Q: How does an antibody grip a site where hydrophobic side chains lie among lysines, glutamates and a strand with backbone groups to satisfy? The target is protein TonB from Massilia, and the binder is an Fv.

Target sequence: MPDSVTTEPVVNFKSCRKPEYPPQALAAKVEGTVTLAFLVRADGTVREVVVRKTSGNASLDETARAALAKCRFQPGTVNGAPKEQWTELKYAWVPE

Starting design: VH: EVQLVESGGGLVQPGGSLRLSCAASGFTIRFYNMSWVRQAPGKGLEWVSVITKDGRTYYADSVKGRFTISRHNSKNTLYLQMNSLRAEDTAVYYCARANNGFKVWGQGTTVTVSS VL: DIVMTQSPSFLSASVGDRVTITCRASQGVDEDSLAWYQQKPGKAPKLLIYALGFLPSGVPSRFSGSGSGTEFTLTISSLQPEDFATYYCQQNDDSYPWTFGQGTKLEIK

Co-folded model of the target and the binder:
């Protein structure tokens, strides 16, 4: 008998808002990687986004969180049925 | 554990045919875009083909009309039918799961086209 | 076809260095369609960066990506011994075919 078959939520990046570098952070060349956890509903919308690991800068964290909260996902499944699931995205801020 | 395993490579003469297989485990291929990528000896990566989760297929110009990507969902297996093979098709062929970048790759199978 | 051209083709650097590799597209590429891969000899490529600046699970935070339009950059903030490899950029825009850059070999100085 096979174990349960799961698929993770898959983000549709075309549906996301692009995080814009906060101007003061860009001018100061502040960089870092933020890890965000997304609670993705069975319909693919996002219920909640939490900063799981800070970039080291609150403005970078909140900018990424707020922008990426608008993303839509292909929902995760358990044995083929859509189920609400957590998933993570890591976003690396680097000034150009 | 998520895994892709290619098979079916070998030595074939120009003009010949070969079918590659890619067995997936740990995930269900019908929910993902699946792709073939090849790498000639000592060369870079070349995208070959994709089959999207909704069944649409796309090909690199260099293989269009000669190669056919397909899948068998109940066997959880991706295929590449290669016809009218040429020396320049000699490469390691990888299958990959292609949603949001190519996150999962197989180990590759070698195709050699030589007289 | 969108041609992706990397520079430099070869790069020699020391552990601890900040390294940048550039990828130029022959026409505009949506930022969410740009990926970077690492490949070591005899191994399959490994995804480092997708959708310009996102990192898969297990990829160290010293890797980052940036850019827009036709010019994109992979940055390694502090080079580690395991980072010596060949790096490829890739566009997977809504138009086909999808294309890779020619590669950048990063060697130990």

A: It has to cover nonpolar surface while finding partners for the polar groups it buries. All structures and effects on binding described here are computed, not measured. H: and L: mark heavy and light chain residues, target residues have no prefix, and numbering is sequential along each chain. Each round modifies the incumbent, the best design so far.

Q: What does L:S33→M do in CDR-L1?

A: Computed binding goes down sharply. The serine only grazes K14, whereas methionine packs against it, but the L:D32 salt bridge to K14 and the L:S64 contact with V94 disappear. The longer side chain may crowd the lysine.

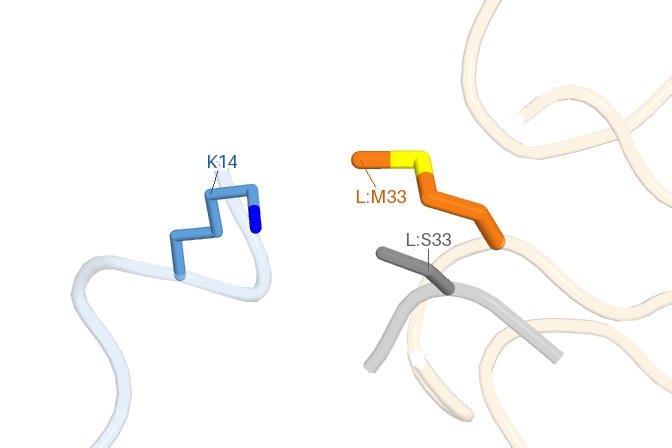
L:S33→M beside K14, with the old side chain gray, the new one orange and the target blue. Only one of the repeated predictions is pictured each time, with dashes for its possible hydrogen bonds; the text follows the consensus of the predictions, so the two can differ.

Q: And H:Y32→E/L:L55→V, in CDR-H1 and CDR-L2?

A: The pair is predicted to be very damaging. H:E32 trades packing on T7 for a hydrogen bond to Q74. L:V55 keeps its backbone hydrogen bond and packing with K90 but no longer reaches A92. Either loss of packing could be responsible.

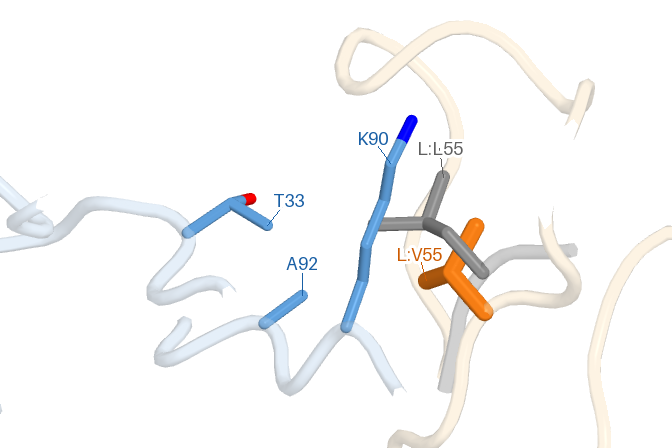
L:L55→V with T33, K90 and A92.

Q: What about H:F31→Y/L:D32→Y, in the first CDR of each chain?

A: This comes out ahead in the prediction and becomes the incumbent. H:Y31 retains the backbone hydrogen bond to Q74 and adds contact with T7. L:Y32 stays against F13 but gives up K14, salt bridge included. Added aromatic surface may compensate, though neither substitution is isolated.

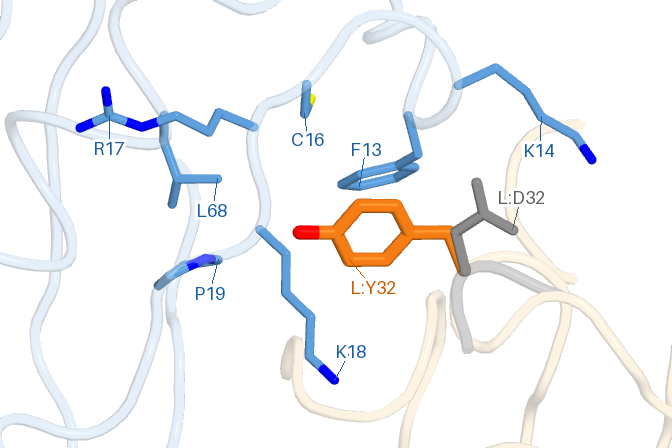
L:D32→Y near F13, K14 and K18.

Q: How does H:Y31→L/L:L55→D fare?

A: It is predicted to weaken binding greatly. No reliable bound arrangement emerges, so the new contacts are unknown. The pair removes a ring from T7 and puts a charge where leucine lay against K90 and A92, both plausible costs.

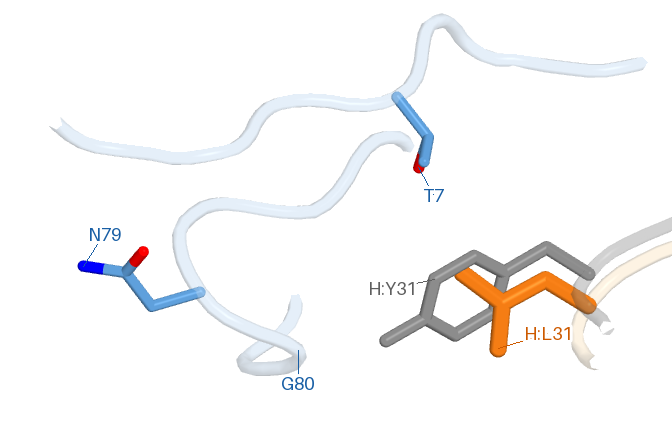
H:Y31→L with T7, N79 and G80.

Q: What happens with L:G53→D/L:F54→V in CDR-L2?

A: Computed binding falls steeply, and the complex cannot be placed with confidence. In the incumbent, L:G53 pairs with the A92 backbone while L:F54 nestles among F13, L68, L89 and Y91. Valine is probably too small to span that patch, and aspartate may be costly to bury.

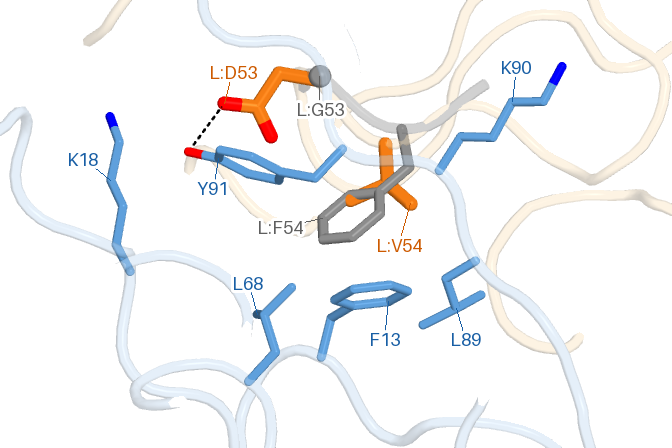
L:G53→D/L:F54→V near F13, L68, L89 and Y91.

Q: And L:G53→V/L:F54→Q at the same positions?

A: This also lands far behind in the prediction, without a trustworthy pose. Polar glutamine seems a poor match for the hydrophobic patch, and branched valine may disturb the backbone pairing.

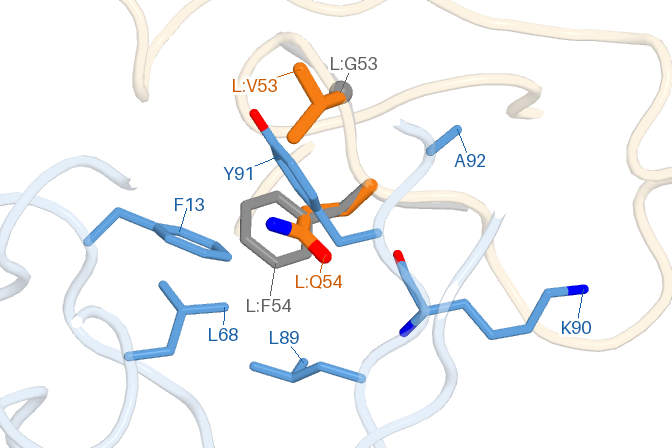
L:G53→V/L:F54→Q overlaid on the incumbent's pose, near F13, L89, Y91 and A92.

Q: What does L:D30→S/L:Y32→D do in CDR-L1?

A: It is predicted to be strongly damaging. L:D32 regains its K14 salt bridge and bonds to that residue's backbone, but L:S30 loses the bridge its aspartate made, and L:S61 leaves T33. The two acid positions do not appear interchangeable.

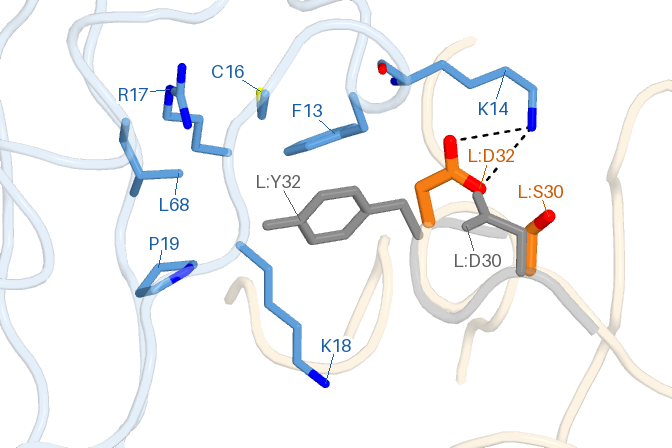
L:D30→S/L:Y32→D around F13, K14 and K18.

Q: What of H:Y32→K/L:Y32→I?

A: Computed binding goes far down, with no dependable structure to inspect. The tyrosines that rested on T7 and F13 are both gone, but their contributions cannot be separated.

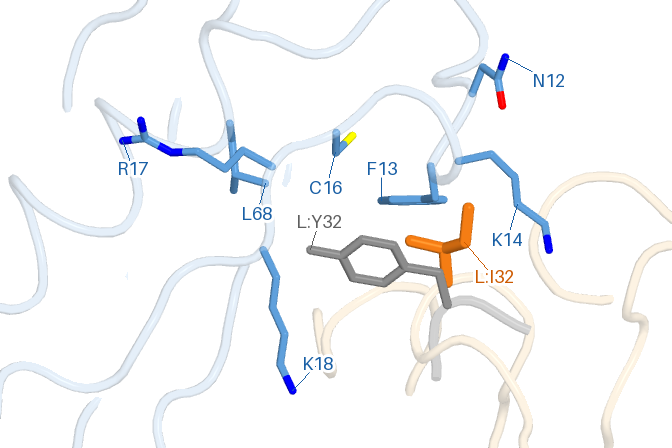
L:Y32→I overlaid on the incumbent's pose, near F13, K14 and K18.

Q: Does H:N100→Q in CDR-H3 change anything?

A: It is predicted to be tolerated, with no clear gain, so the incumbent stays. The longer amide still bonds to the V11 backbone and lies against F13. Elsewhere, L:G67 gains a backbone hydrogen bond to E96, while L:E31 stops packing on K18.

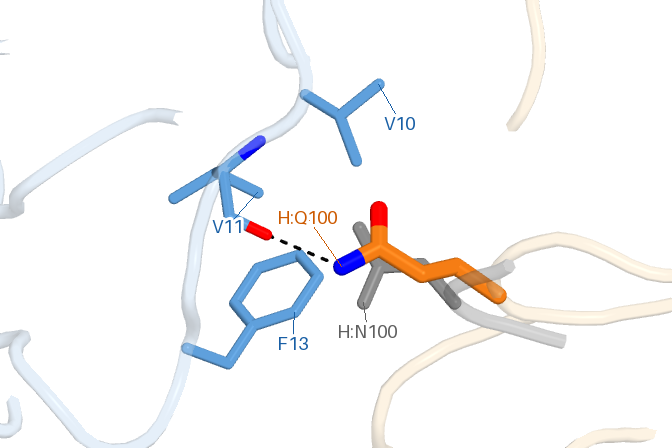
H:N100→Q with V10, V11 and F13.

Q: How about H:Y32→V/L:S33→T?

A: That is predicted to weaken binding. H:V32 lacks the tyrosine's contact with T7, and L:T33 loses the serine's faint touch on K14. Neither short, branched side chain finds a lasting partner on the target.

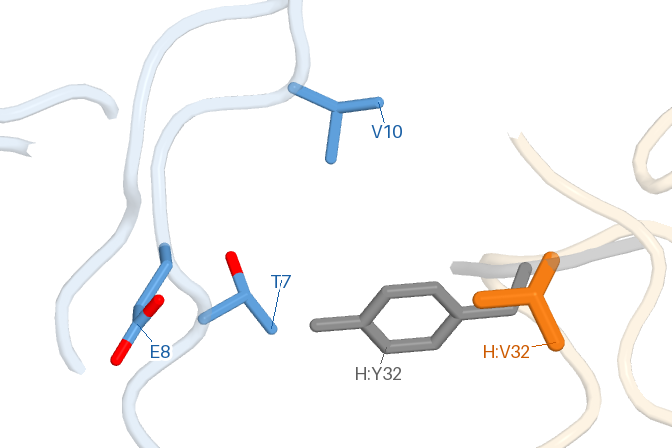
H:Y32→V with T7, E8 and V10.

Q: And L:Y32→D/L:W98→Y, which brings in CDR-L3?

A: It comes out far behind in the prediction. L:D32 keeps F13 and bridges to K14, but H:Y31 comes off T7. Neither L:W98 nor L:Y98 steadily contacts the target, so any effect there is presumably indirect, perhaps through loop support.

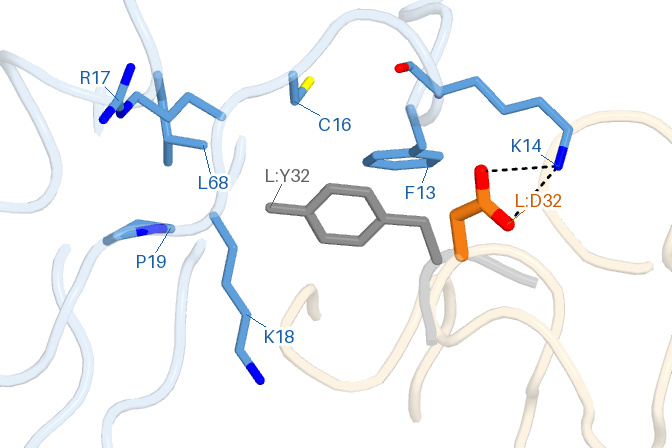
L:Y32→D near F13, K14 and K18.

Q: What does L:G53→H do alone?

A: It is predicted to be advantageous and is carried forward. The backbone hydrogen bond with A92 survives, and the imidazole now packs against Y91. Glycine has no side chain to offer, so this ring contact probably explains the gain.

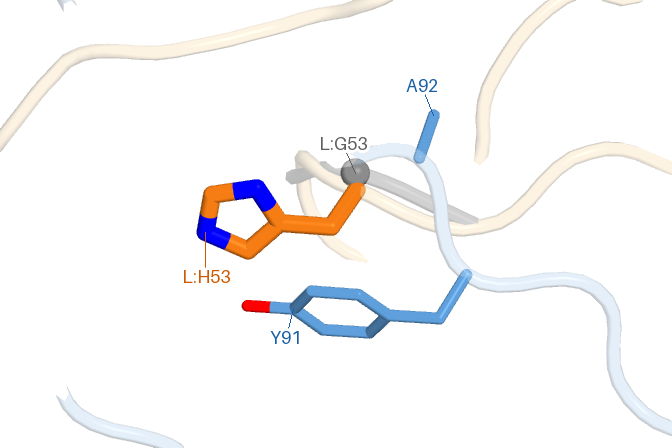
L:G53→H with Y91 and A92.

Q: What follows from L:Y32→I/L:H53→W?

A: Computed binding goes down. Both positions keep their partners, with L:I32 adding K14 and L:W53 adding K18, but L:E31 loses its packing on K18. The bulky indole may displace that glutamate, though the isoleucine could also be at fault.

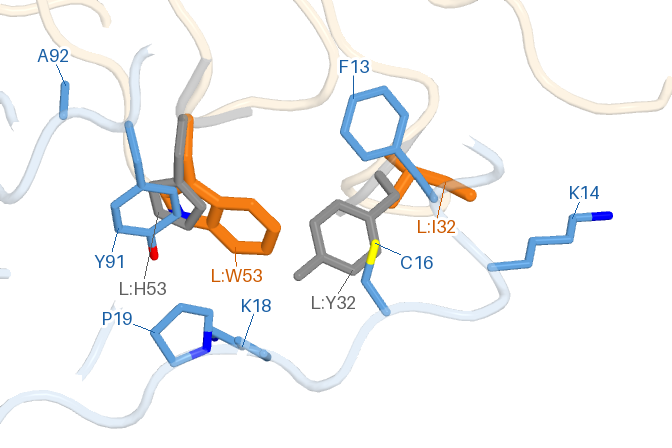
L:Y32→I/L:H53→W among F13, K14, K18 and Y91.

Q: And H:Y32→I by itself?

A: The prediction is about level, and the incumbent remains. Contact with T7 goes, as does the H:K53 hydrogen bond to Q74. This tyrosine therefore looks dispensable here, which cautions against blaming its removal for the earlier paired losses.

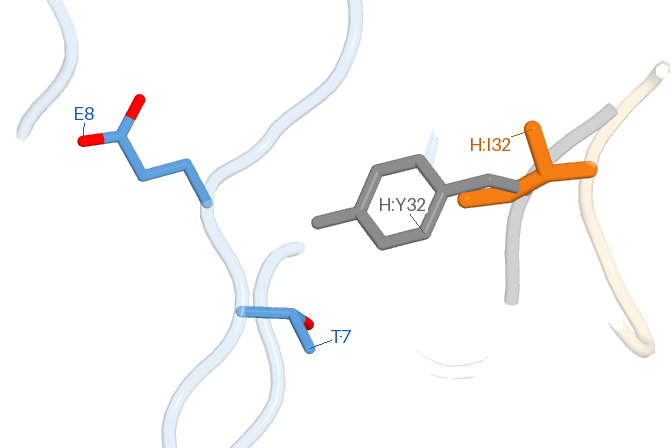
H:Y32→I with T7 and E8.

Q: What about the charge reversal L:D94→R in CDR-L3?

A: It is predicted to be tolerated, though it is not kept. A salt bridge to K14 gives way to two positive charges close together. The contacts do not explain why computed binding holds steady.

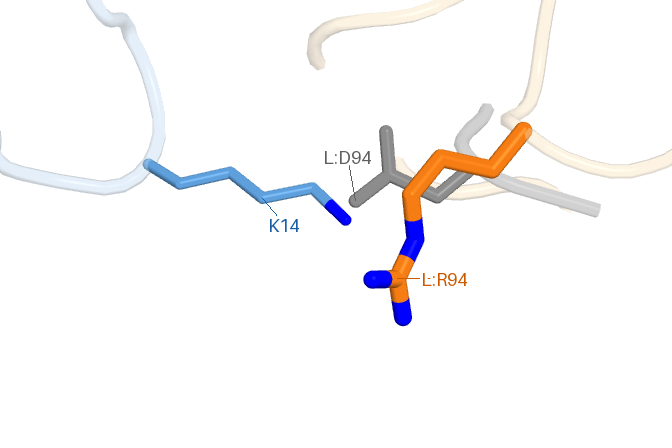
L:D94→R beside K14.

Q: How does the round with H:N100→Q/L:Y32→E go?

A: The pair is predicted to strengthen binding and becomes the incumbent. H:Q100 preserves the V11 and F13 contacts. L:E32 packs on both F13 and K14 and forms a salt bridge with the lysine. Since H:N100→Q was neutral in an earlier background, the glutamate is the likelier contributor, perhaps because it reaches K14 more comfortably than aspartate does.

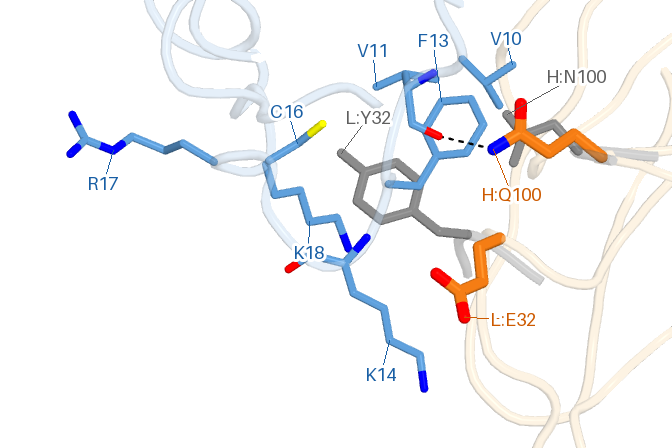
H:N100→Q/L:Y32→E with V11, F13 and K14.

Q: What about H:Y32→A/L:Y50→W, which touches the light framework?

A: Computed binding drops heavily. L:W50 contacts V11 and L89 instead of F13. H:A32 gives up only a marginal touch on T7, although H:Y31 also loses its packing there. Uncovering part of F13 is a plausible cause.

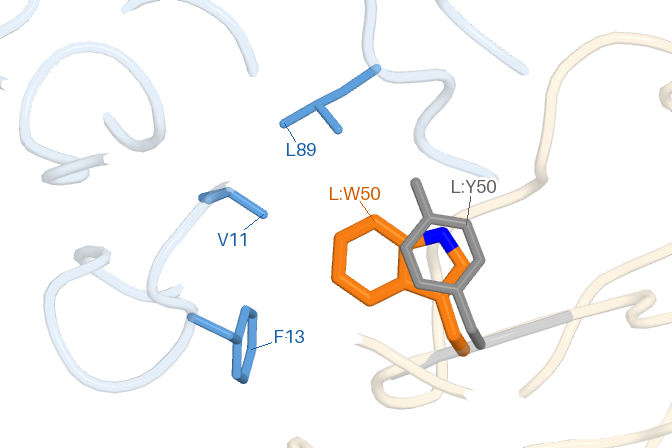
L:Y50→W with V11, F13 and L89.

Q: And H:Y32→F/L:S57→P, in CDR-H1 and CDR-L2?

A: Predicted binding is essentially unchanged, and the pair is not adopted. H:F32 drops the slight T7 contact, and L:P57 merely brushes K90, as serine does. Both positions appear peripheral.

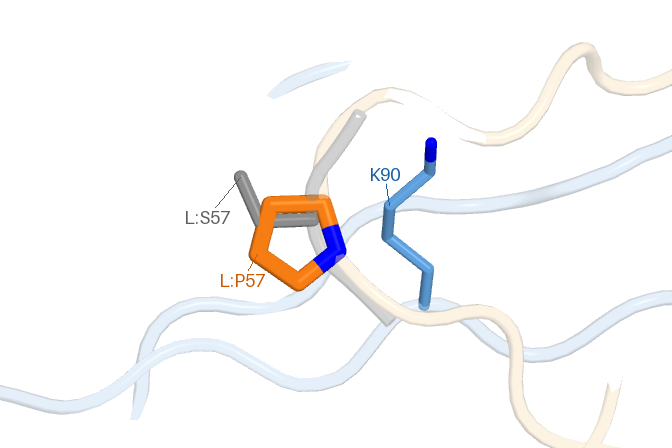
L:S57→P beside K90.

Q: Which design is best overall?

A: The one carrying H:F31→Y/H:N100→Q/L:D32→E/L:G53→H. It comes out far ahead of the start in the prediction, with a confidently modelled interface.

Final design: VH: EVQLVESGGGLVQPGGSLRLSCAASGFTIRYYNMSWVRQAPGKGLEWVSVITKDGRTYYADSVKGRFTISRHNSKNTLYLQMNSLRAEDTAVYYCARANQGFKVWGQGTTVTVSS VL: DIVMTQSPSFLSASVGDRVTITCRASQGVDEESLAWYQQKPGKAPKLLIYALHFLPSGVPSRFSGSGSGTEFTLTISSLQPEDFATYYCQQNDDSYPWTFGQGTKLEIK

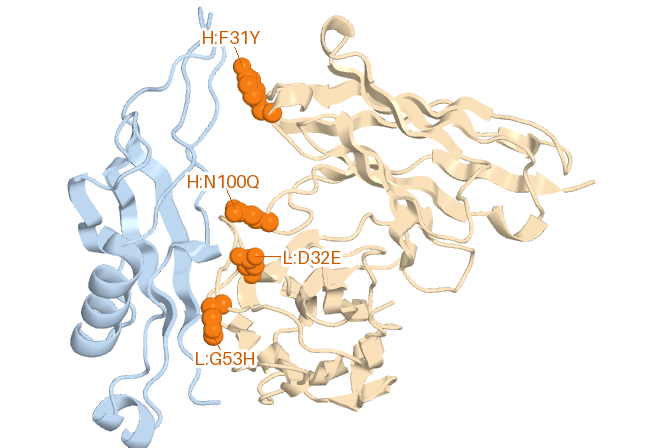
The final complex, with TonB pale blue, the binder pale orange and side chains that differ from the start as orange spheres.

Q: So what does this target want from a binder?

A: The predictions favor surrounding F13 with L:Y50, L:A51, L:F54, L:E32 and H:Q100, where either amide side chain can bond to the V11 backbone. They also favor CDR-L2 pairing with the backbone of K90 and A92, with a compact ring at L:H53 against Y91, an aromatic at L:F54 and leucine at L:L55. Acids in CDR-L1 meet the lysines, L:E32 at K14 and L:E31 at K18, while H:Y31 covers T7. H:Y32 and L:D94 allow some variation.

The clearest thing to avoid is methionine in place of L:S33. Paired substitutions also argue, less directly, against small or polar replacements for L:F54, valine or aspartate for L:L55, tryptophan for L:Y50 or L:H53, and removing L:D30 or L:W98. An added contact is no guarantee of better predicted binding, especially when it displaces an existing one.